Biochemist: The target is a glutaredoxin-like protein from Orbiliaceae: MNTMLRIPVSIPIPVLTPAKFKMPPRIPWSLLRLTFFTKNGCSLCVTAEQNTVSWRLRETGNKAQFKKIDISEPVNEKWHDAYVFDVPVLHLENEQEPSRILKLMHRFTPEEIGAKAKELGFGSPNSNQETKEGHGEEPAGR

The starting design is an 80-residue minibinder: NSEFKRTMLLALIGALNSLEDTNMTLDEILEMKVEHHGLPPDVAAALKALFDQIKGKYSREEQIEIVRENIEIYREMLKQ

This is the structural model for those sequences.
């Protein structure tokens, strides 16, 4: 299979005026907080953790915060009482909306995690406004 | 006994979580807890009896309120 030759395009660079560019800002992945609740001997928890860790790496470059809470530990007695018959449980929070927690429990896929993150405003397809990053272009660095 | 009452309380809290945060049916909730969480047989039988009384008779919101009421009942019993 021949590789398609990309034609270099010499086009005028469009001039952006600040008042007419109404695209929403991108919410940085570092504001997403994932809290994963698990217990000893929980086979569903193993699968759900793998799905969560894989999604976090693939979609956020590990920039989303991740905390694991083992409800079997005595320090976590309140979480044990809340979730012993529900784990695995995943909380998704935007640090800028601290009263809003979205949840997944029992079984959840990377797609379902992504949908919940999108509901919180993460992973906007509109990334032209990248006000927080100092590392240069994201998609061209492939 | 106190172990049964505490386990029943925690199972009811789990049922409430599933009713509020998932689309699972009452039968699916019970099956998940028995198969994956080691629900003791006496607690499973009691929870099944409750679920059989309310499935098909009450709306989702009414089922939630019934489970909340039972949670309160078991909390009161555990206060001795």
């Amino acid at each position: 299979m021949n590789t398609m030759l990309r034609i270099p395009v010499s086009i005028p660079i469009p001039v952006l005026t600040p008042a007419k560019f109404k695209m929403p800002p991108r919410i940085p992945w570092s504001l997403l907080r994932l809290t994963f609740f698990t217990k000893n001997g929980c086979s569903l928890c193993v699968t759900a953790e793998q799905n969560t860790v894989s999604w976090r790496l693939r979609e956020t470059g590990n920039k989303a915060q991740f905390k694991k809470i083992d409800i079997s530990e005595p320090v976590n007695e309140k979480w044990h009482d809340a979730y012993v018959f529900d784990v695995p449980v995943l909380h998704l929070e935007n640090e800028q909306e601290p009263s809003r927690i979205l949840k997944l429990m029992h079984r959840f896929t990377p797609e379902e995690i992504g949908a919940k993150a999108k509901e919180l405003g993460f992973g906007s397809p509109n990334s032209n406004q990248e006000t927080k990053e100092g590392h240069g272009e994201e998609p061209a660095g492939r | 006994n106190s172990e049964f009452k505490r386990t029943m309380l925690l199972a009811l809290i789990g049922a409430l979580n599933s009713l509020e945060d998932t689309n699972m049916t009452l039968d699916e909730i019970l099956e998940m807890k028995v198969e994956h969480h080691g629900l003791p047989p006496d607690v499973a039988a009691a929870l099944k009896a409750l679920f059989d009384q309310i499935k098909g008779k009450y709306s989702r919101e009414e089922q939630i309120e019934i489970v909340r009421e039972n949670i309160e009942i078991y909390r009161e019993m555990l206060k001795q």

Where do they meet?

Structural biologist: The binder's first two helices and adjoining loops cover the target's Phe85–Asp86 loop and its nearby Met105, His106 and Arg107. These structures and binding effects are all predictions, so experiments might disagree.

Biochemist: With the starting design as the reference, what do the binder mutations A11L, S18T and H37R do?

Structural biologist: Ala11 originally touches target Phe85, Ser18 hydrogen-bonds to target His106, and loop residue His37 contacts target Lys39, Phe85, Asp86 and Val87. Predicted binding is much weaker. Leu11 and Thr18 keep their partners, but Arg37 loses the Lys39 hydrogen bond, possibly part of the cost.

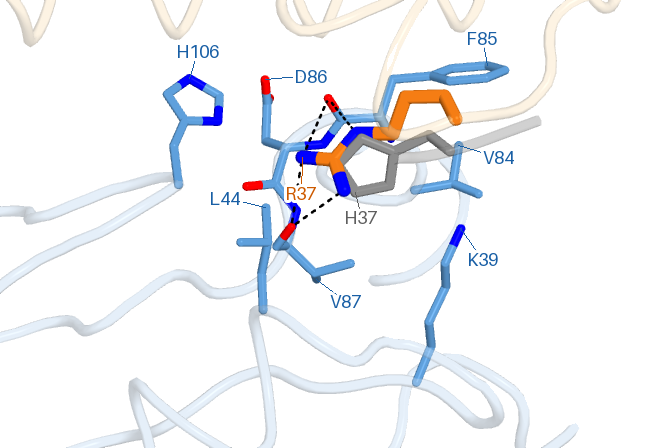
H37R near target Lys39 and Phe85, with the old side chain gray, the new orange and target residues blue. The close-ups each come from a single predicted structure, whose polar contacts are dashed; the text counts only contacts that most of the models share.

Biochemist: What about I13R, H36W and H37I?

Structural biologist: Besides His37, this replaces Ile13, which grazes target Asp81, Ala82 and Asp86, and His36, which touches target Leu44 and hydrogen-bonds to Arg107. The candidate is far less likely to bind, by the model. It cannot be placed reliably, so contacts offer no explanation.

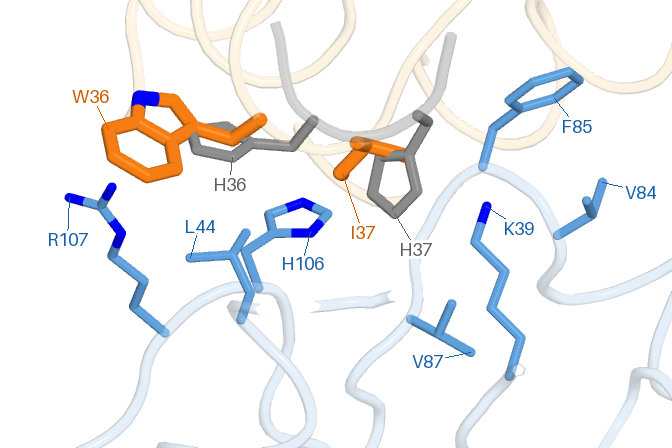
H37I and H36W near target Leu44, Phe85 and Arg107.

Biochemist: And H36D alone, at that helix 2 contact with target Leu44 and Arg107?

Structural biologist: Predicted affinity is about unchanged, so the reference stays. Asp36 forms a salt bridge with Arg107, perhaps offset by binder Met24 losing touch with target His106.

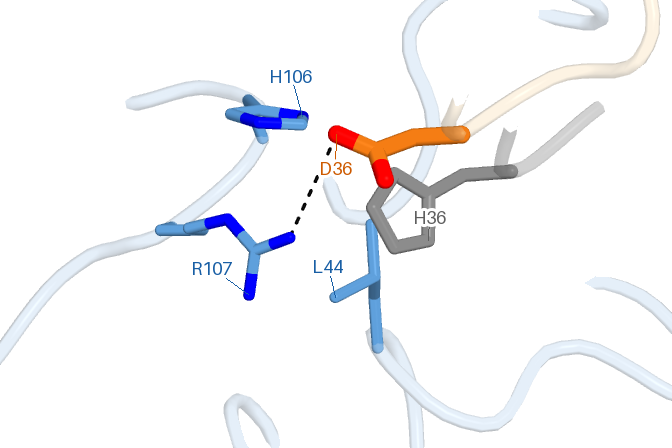
H36D beside target Leu44, His106 and Arg107.

Biochemist: How does T7F fare?

Structural biologist: Thr7, in helix 1, rests against target Phe85. The modelled interaction gets weaker. Phe7 touches the same ring, so the contacts leave the loss unexplained.

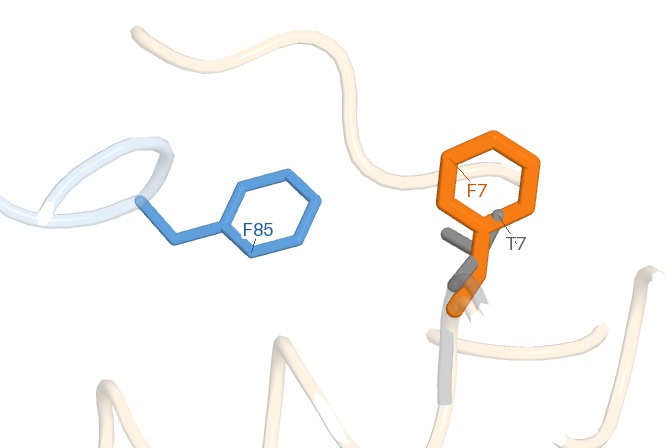
T7F beside target Phe85.

Biochemist: What happens with I13M, K33R and H37L?

Structural biologist: Alongside Ile13 and His37, this changes Lys33 in helix 2, which pairs with target Asp86 and hydrogen-bonds to Phe85's backbone. Predicted affinity decreases. Arg33 preserves both links, but binder Asn17 and His36 lose hydrogen bonds to target Ala82 and Arg107. Leu37 also lacks histidine's bond to target Val87, so lost polar contacts may be responsible.

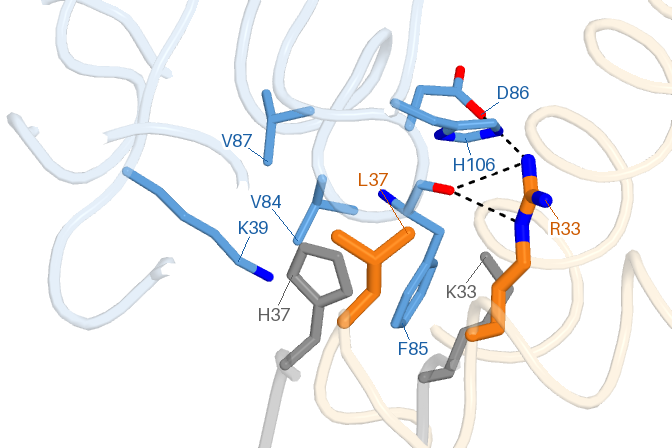
H37L and K33R near target Phe85, Asp86 and Val87.

Biochemist: And A11Y, M32L and H37F?

Structural biologist: Ala11 and His37 both meet target Phe85, while Met32 lies against target His106. The combination is expected to hurt greatly. No dependable binding arrangement emerges, so crowding by the added rings is only a guess.

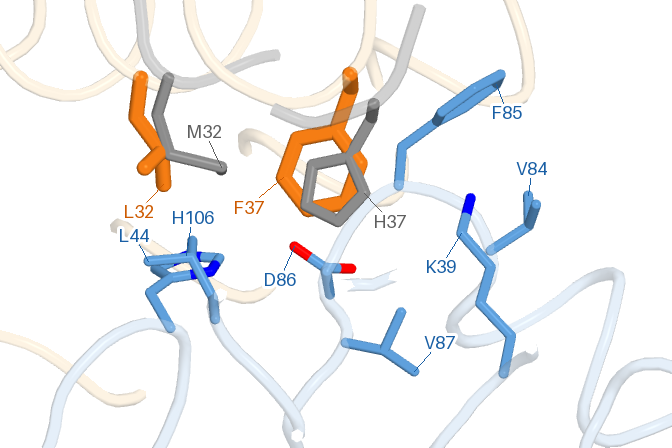
H37F and M32L near target Phe85 and His106.

Biochemist: What about R6V, A11E and N17H, all in helix 1?

Structural biologist: Arg6 pairs with target Asp81, Ala11 meets target Phe85, and Asn17 hydrogen-bonds to target Ala82 and Asp86. By the model, binding becomes far less likely. The placement is uncertain, but removing a positive charge and adding a negative one plausibly suits this acidic patch poorly.

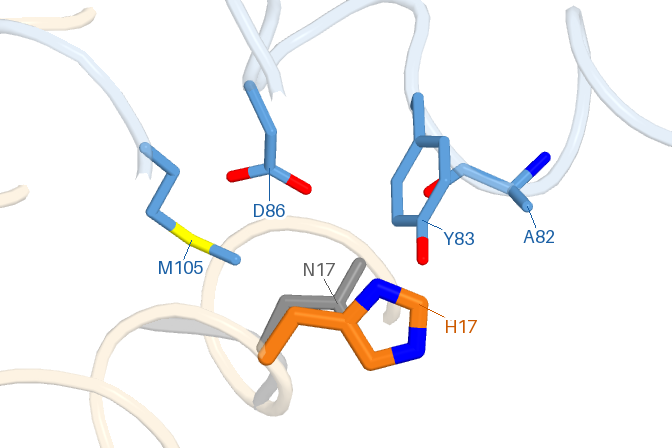
N17H laid onto the reference's pose, near target Ala82, Asp86 and Met105.

Biochemist: How do S18Q, H37Y and K48Q compare?

Structural biologist: Ser18 bonds to target His106, His37 sits against the target's Phe85 loop, and Lys48 has no lasting target partner. Predicted affinity decreases sharply. Gln18 and Tyr37 both reach His106, but the bond to target Lys39 disappears, as does binder Thr22's contact with target Met105. The larger side chains may shift the binder.

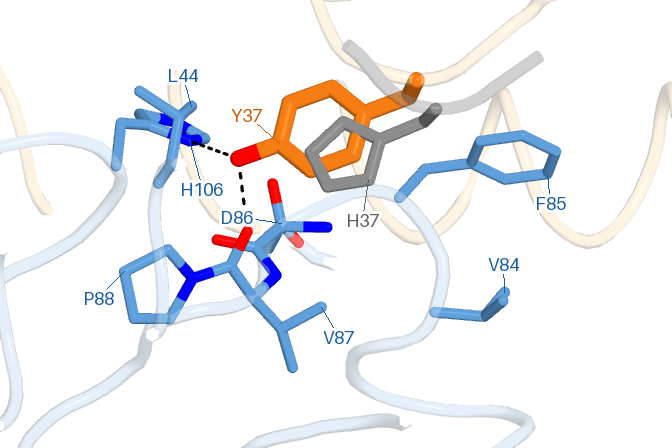
H37Y near target Asp86, Val87 and His106.

Biochemist: And G14S, H36D and D42N?

Structural biologist: Gly14, in helix 1, only brushes target Asp86, His36 meets target Leu44 and Arg107, and Asp42 makes no regular target contact. Predicted binding is stronger, and this candidate becomes the reference. Ser14 nestles against target Phe85, hydrogen-bonding to its backbone and to Asp86. Asp36 engages target His106 and Arg107, while Asn42 stays uninvolved. Since H36D alone changes little, serine's small hydroxyl-bearing side chain is a plausible contributor, though no candidate isolates it.

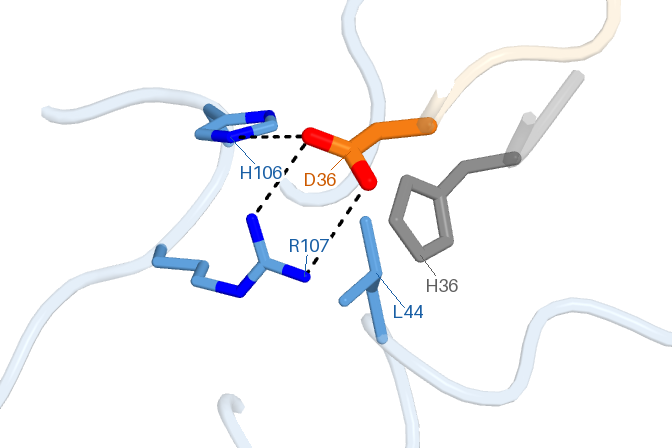
H36D with target Leu44, His106 and Arg107.

Biochemist: From there, what do R6M, I13F and K33N do?

Structural biologist: Arg6 and Lys33 form salt bridges with target Asp81 and Asp86, and Ile13 now touches target Ala82. The modelled interaction gets much weaker. The replacements make glancing contact at most, and losing both charge pairs is a likely reason.

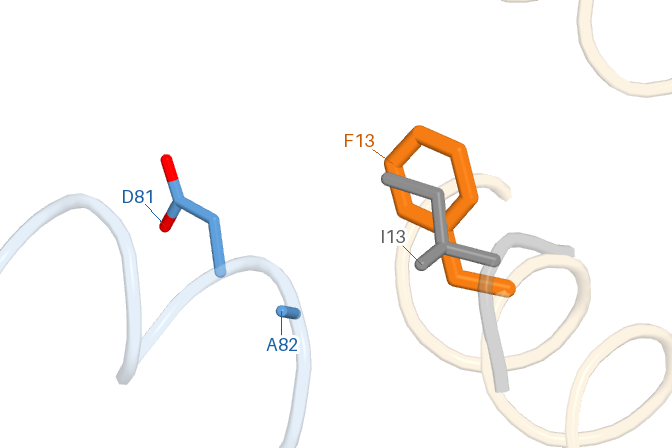
I13F near target Asp81 and Ala82.

Biochemist: What about M32E, R68K and E72R?

Structural biologist: Met32, in helix 2, leans on target His106, while Arg68 and Glu72, in helix 4, have no stable target contacts. Predicted affinity increases, and all three mutations join the reference. Glu32 keeps the His106 contact and adds a hydrogen bond, which may help. Lys68 and Arg72 remain off the interface, but indirect effects cannot be excluded.

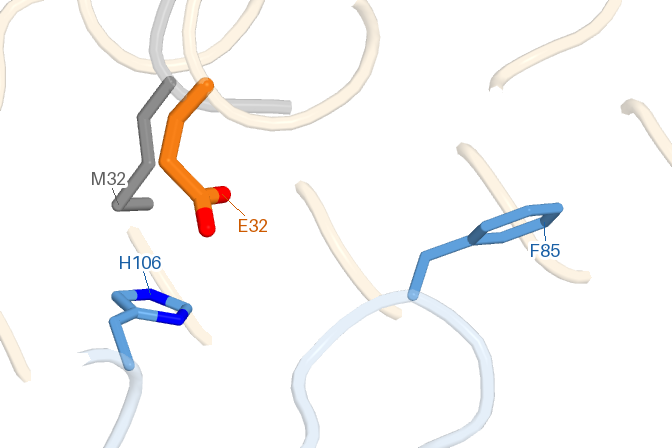
M32E near target Phe85 and His106.

Biochemist: And T22Y?

Structural biologist: Thr22, in a binder loop, touches target Met105. This mutation is expected to hurt badly. Tyr22 adds a hydrogen bond to Met105's backbone, but binder Asn17 loses its bond to target Ala82. Accommodating the ring may displace helix 1, although the contacts hardly explain so large a loss.

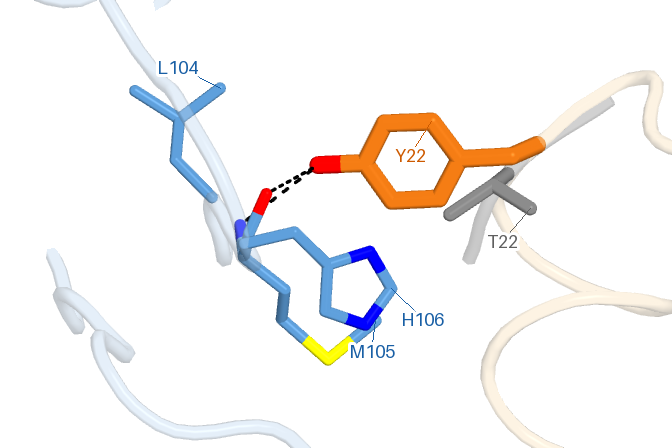
T22Y beside target Leu104, Met105 and His106.

Biochemist: How do S14G, D36Y and L39P fare?

Structural biologist: Ser14 bonds to target Phe85 and Asp86, Asp36 pairs with target Arg107, and loop residue Leu39 touches Phe85. Predicted binding is far weaker. Gly14 loses serine's hydrogen bonds, and Tyr36 trades the salt bridge for a hydrogen bond. Either could matter, and Pro39, though still against Phe85, might strain its loop.

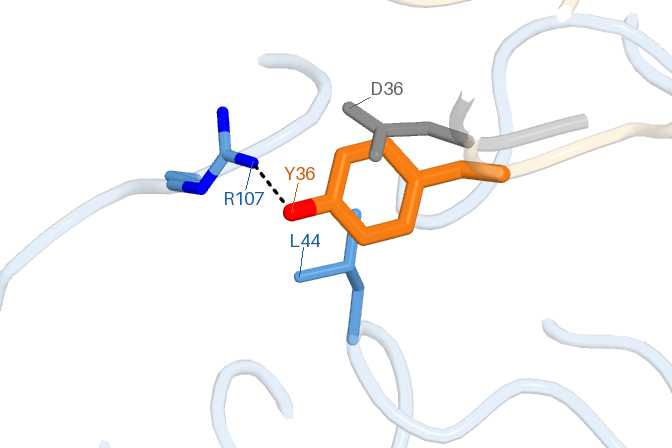
D36Y near target Leu44 and Arg107.

Biochemist: What happens with M24L, H37K and I54L?

Structural biologist: Met24 skims target His106, His37 hydrogen-bonds to target Phe85's backbone, and Ile54 has no steady target partner. The candidate is less likely to bind, by the model. Neither leucine engages the target, and Lys37 bonds to target Asp86, Val87 and His106 instead. As with the other replacements there, it may fail to match histidine's compact, polar ring.

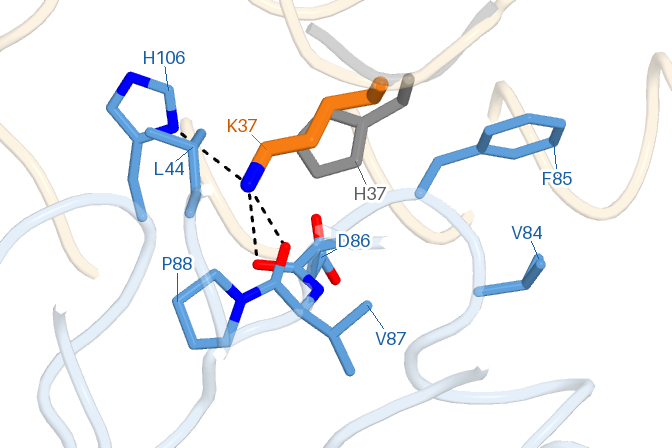
H37K near target Phe85, Asp86, Val87 and His106.

Biochemist: And R6E, L10M and L39V?

Structural biologist: Arg6 pairs with target Asp81, Leu10 covers target Asp81, Val84 and Phe85, and Leu39 also meets Phe85. Predicted affinity decreases steeply. Met10 and Val39 retain those partners, but Glu6 loses contact. Charge reversal beside an aspartate is a likely cause, consistent with the other candidates lacking Arg6.

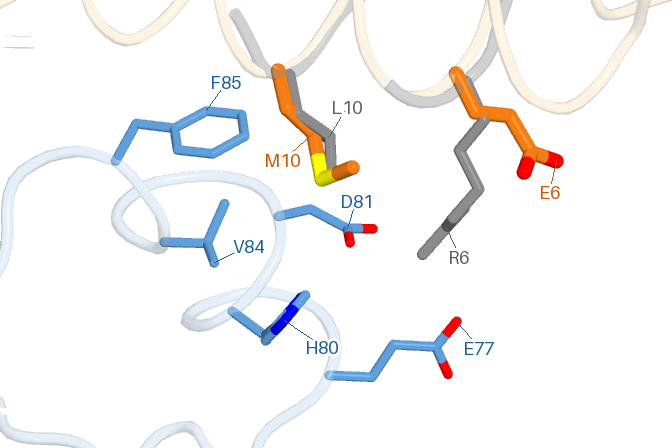
L10M and R6E near target Glu77, Asp81 and Phe85.

Biochemist: What about V34A?

Structural biologist: Val34, in helix 2, makes no persistent target contact. The modelled interaction gets stronger, making this the reference. Ala34 also stays off the target, but binder Glu32 gains a salt bridge to target Arg107, and binder Met24 and Lys33 engage target His106, while some other contacts fade. A smaller side chain may let the helix settle differently.

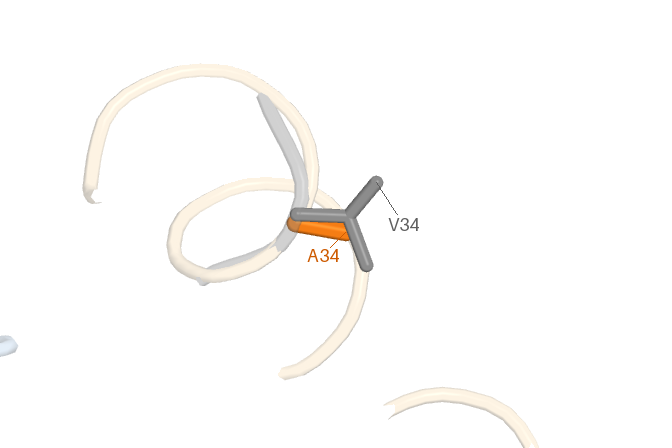
V34A, with no target residue close enough to draw.

Biochemist: Which design comes out best overall?

Structural biologist: The one carrying G14S, M32E, V34A, H36D, D42N, R68K and E72R, with far stronger predicted binding than the start: NSEFKRTMLLALISALNSLEDTNMTLDEILEEKAEDHGLPPNVAAALKALFDQIKGKYSREEQIEIVKENIRIYREMLKQ

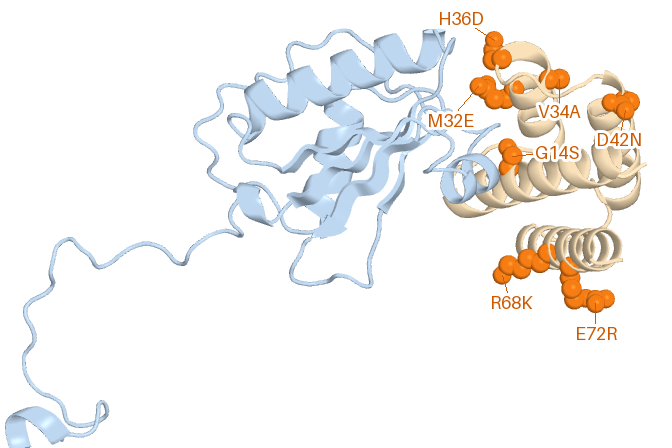
The final complex, with the target pale blue, the binder pale orange and mutated side chains as orange spheres.

Biochemist: So what does this target want from a binder?

Structural biologist: The predictions favor surrounding target Phe85 with binder Thr7, Leu10, Leu39 and Pro40, while binder Ser14, Asn17, Lys33 and His37 supply polar links to target Asp86 or the nearby backbone. Complementary charges flank this center: positive Arg6 faces target Glu77 and Asp81, and acidic Glu32 and Asp36 face target Arg107, with Glu32 also reaching target Arg142. At binder position 34, alanine is preferred to valine.

They disfavor the aromatic replacements at binder positions 7 and 22. They also argue against removing Arg6's charge or replacing His37, although those mutations always come with others, so their individual costs remain uncertain.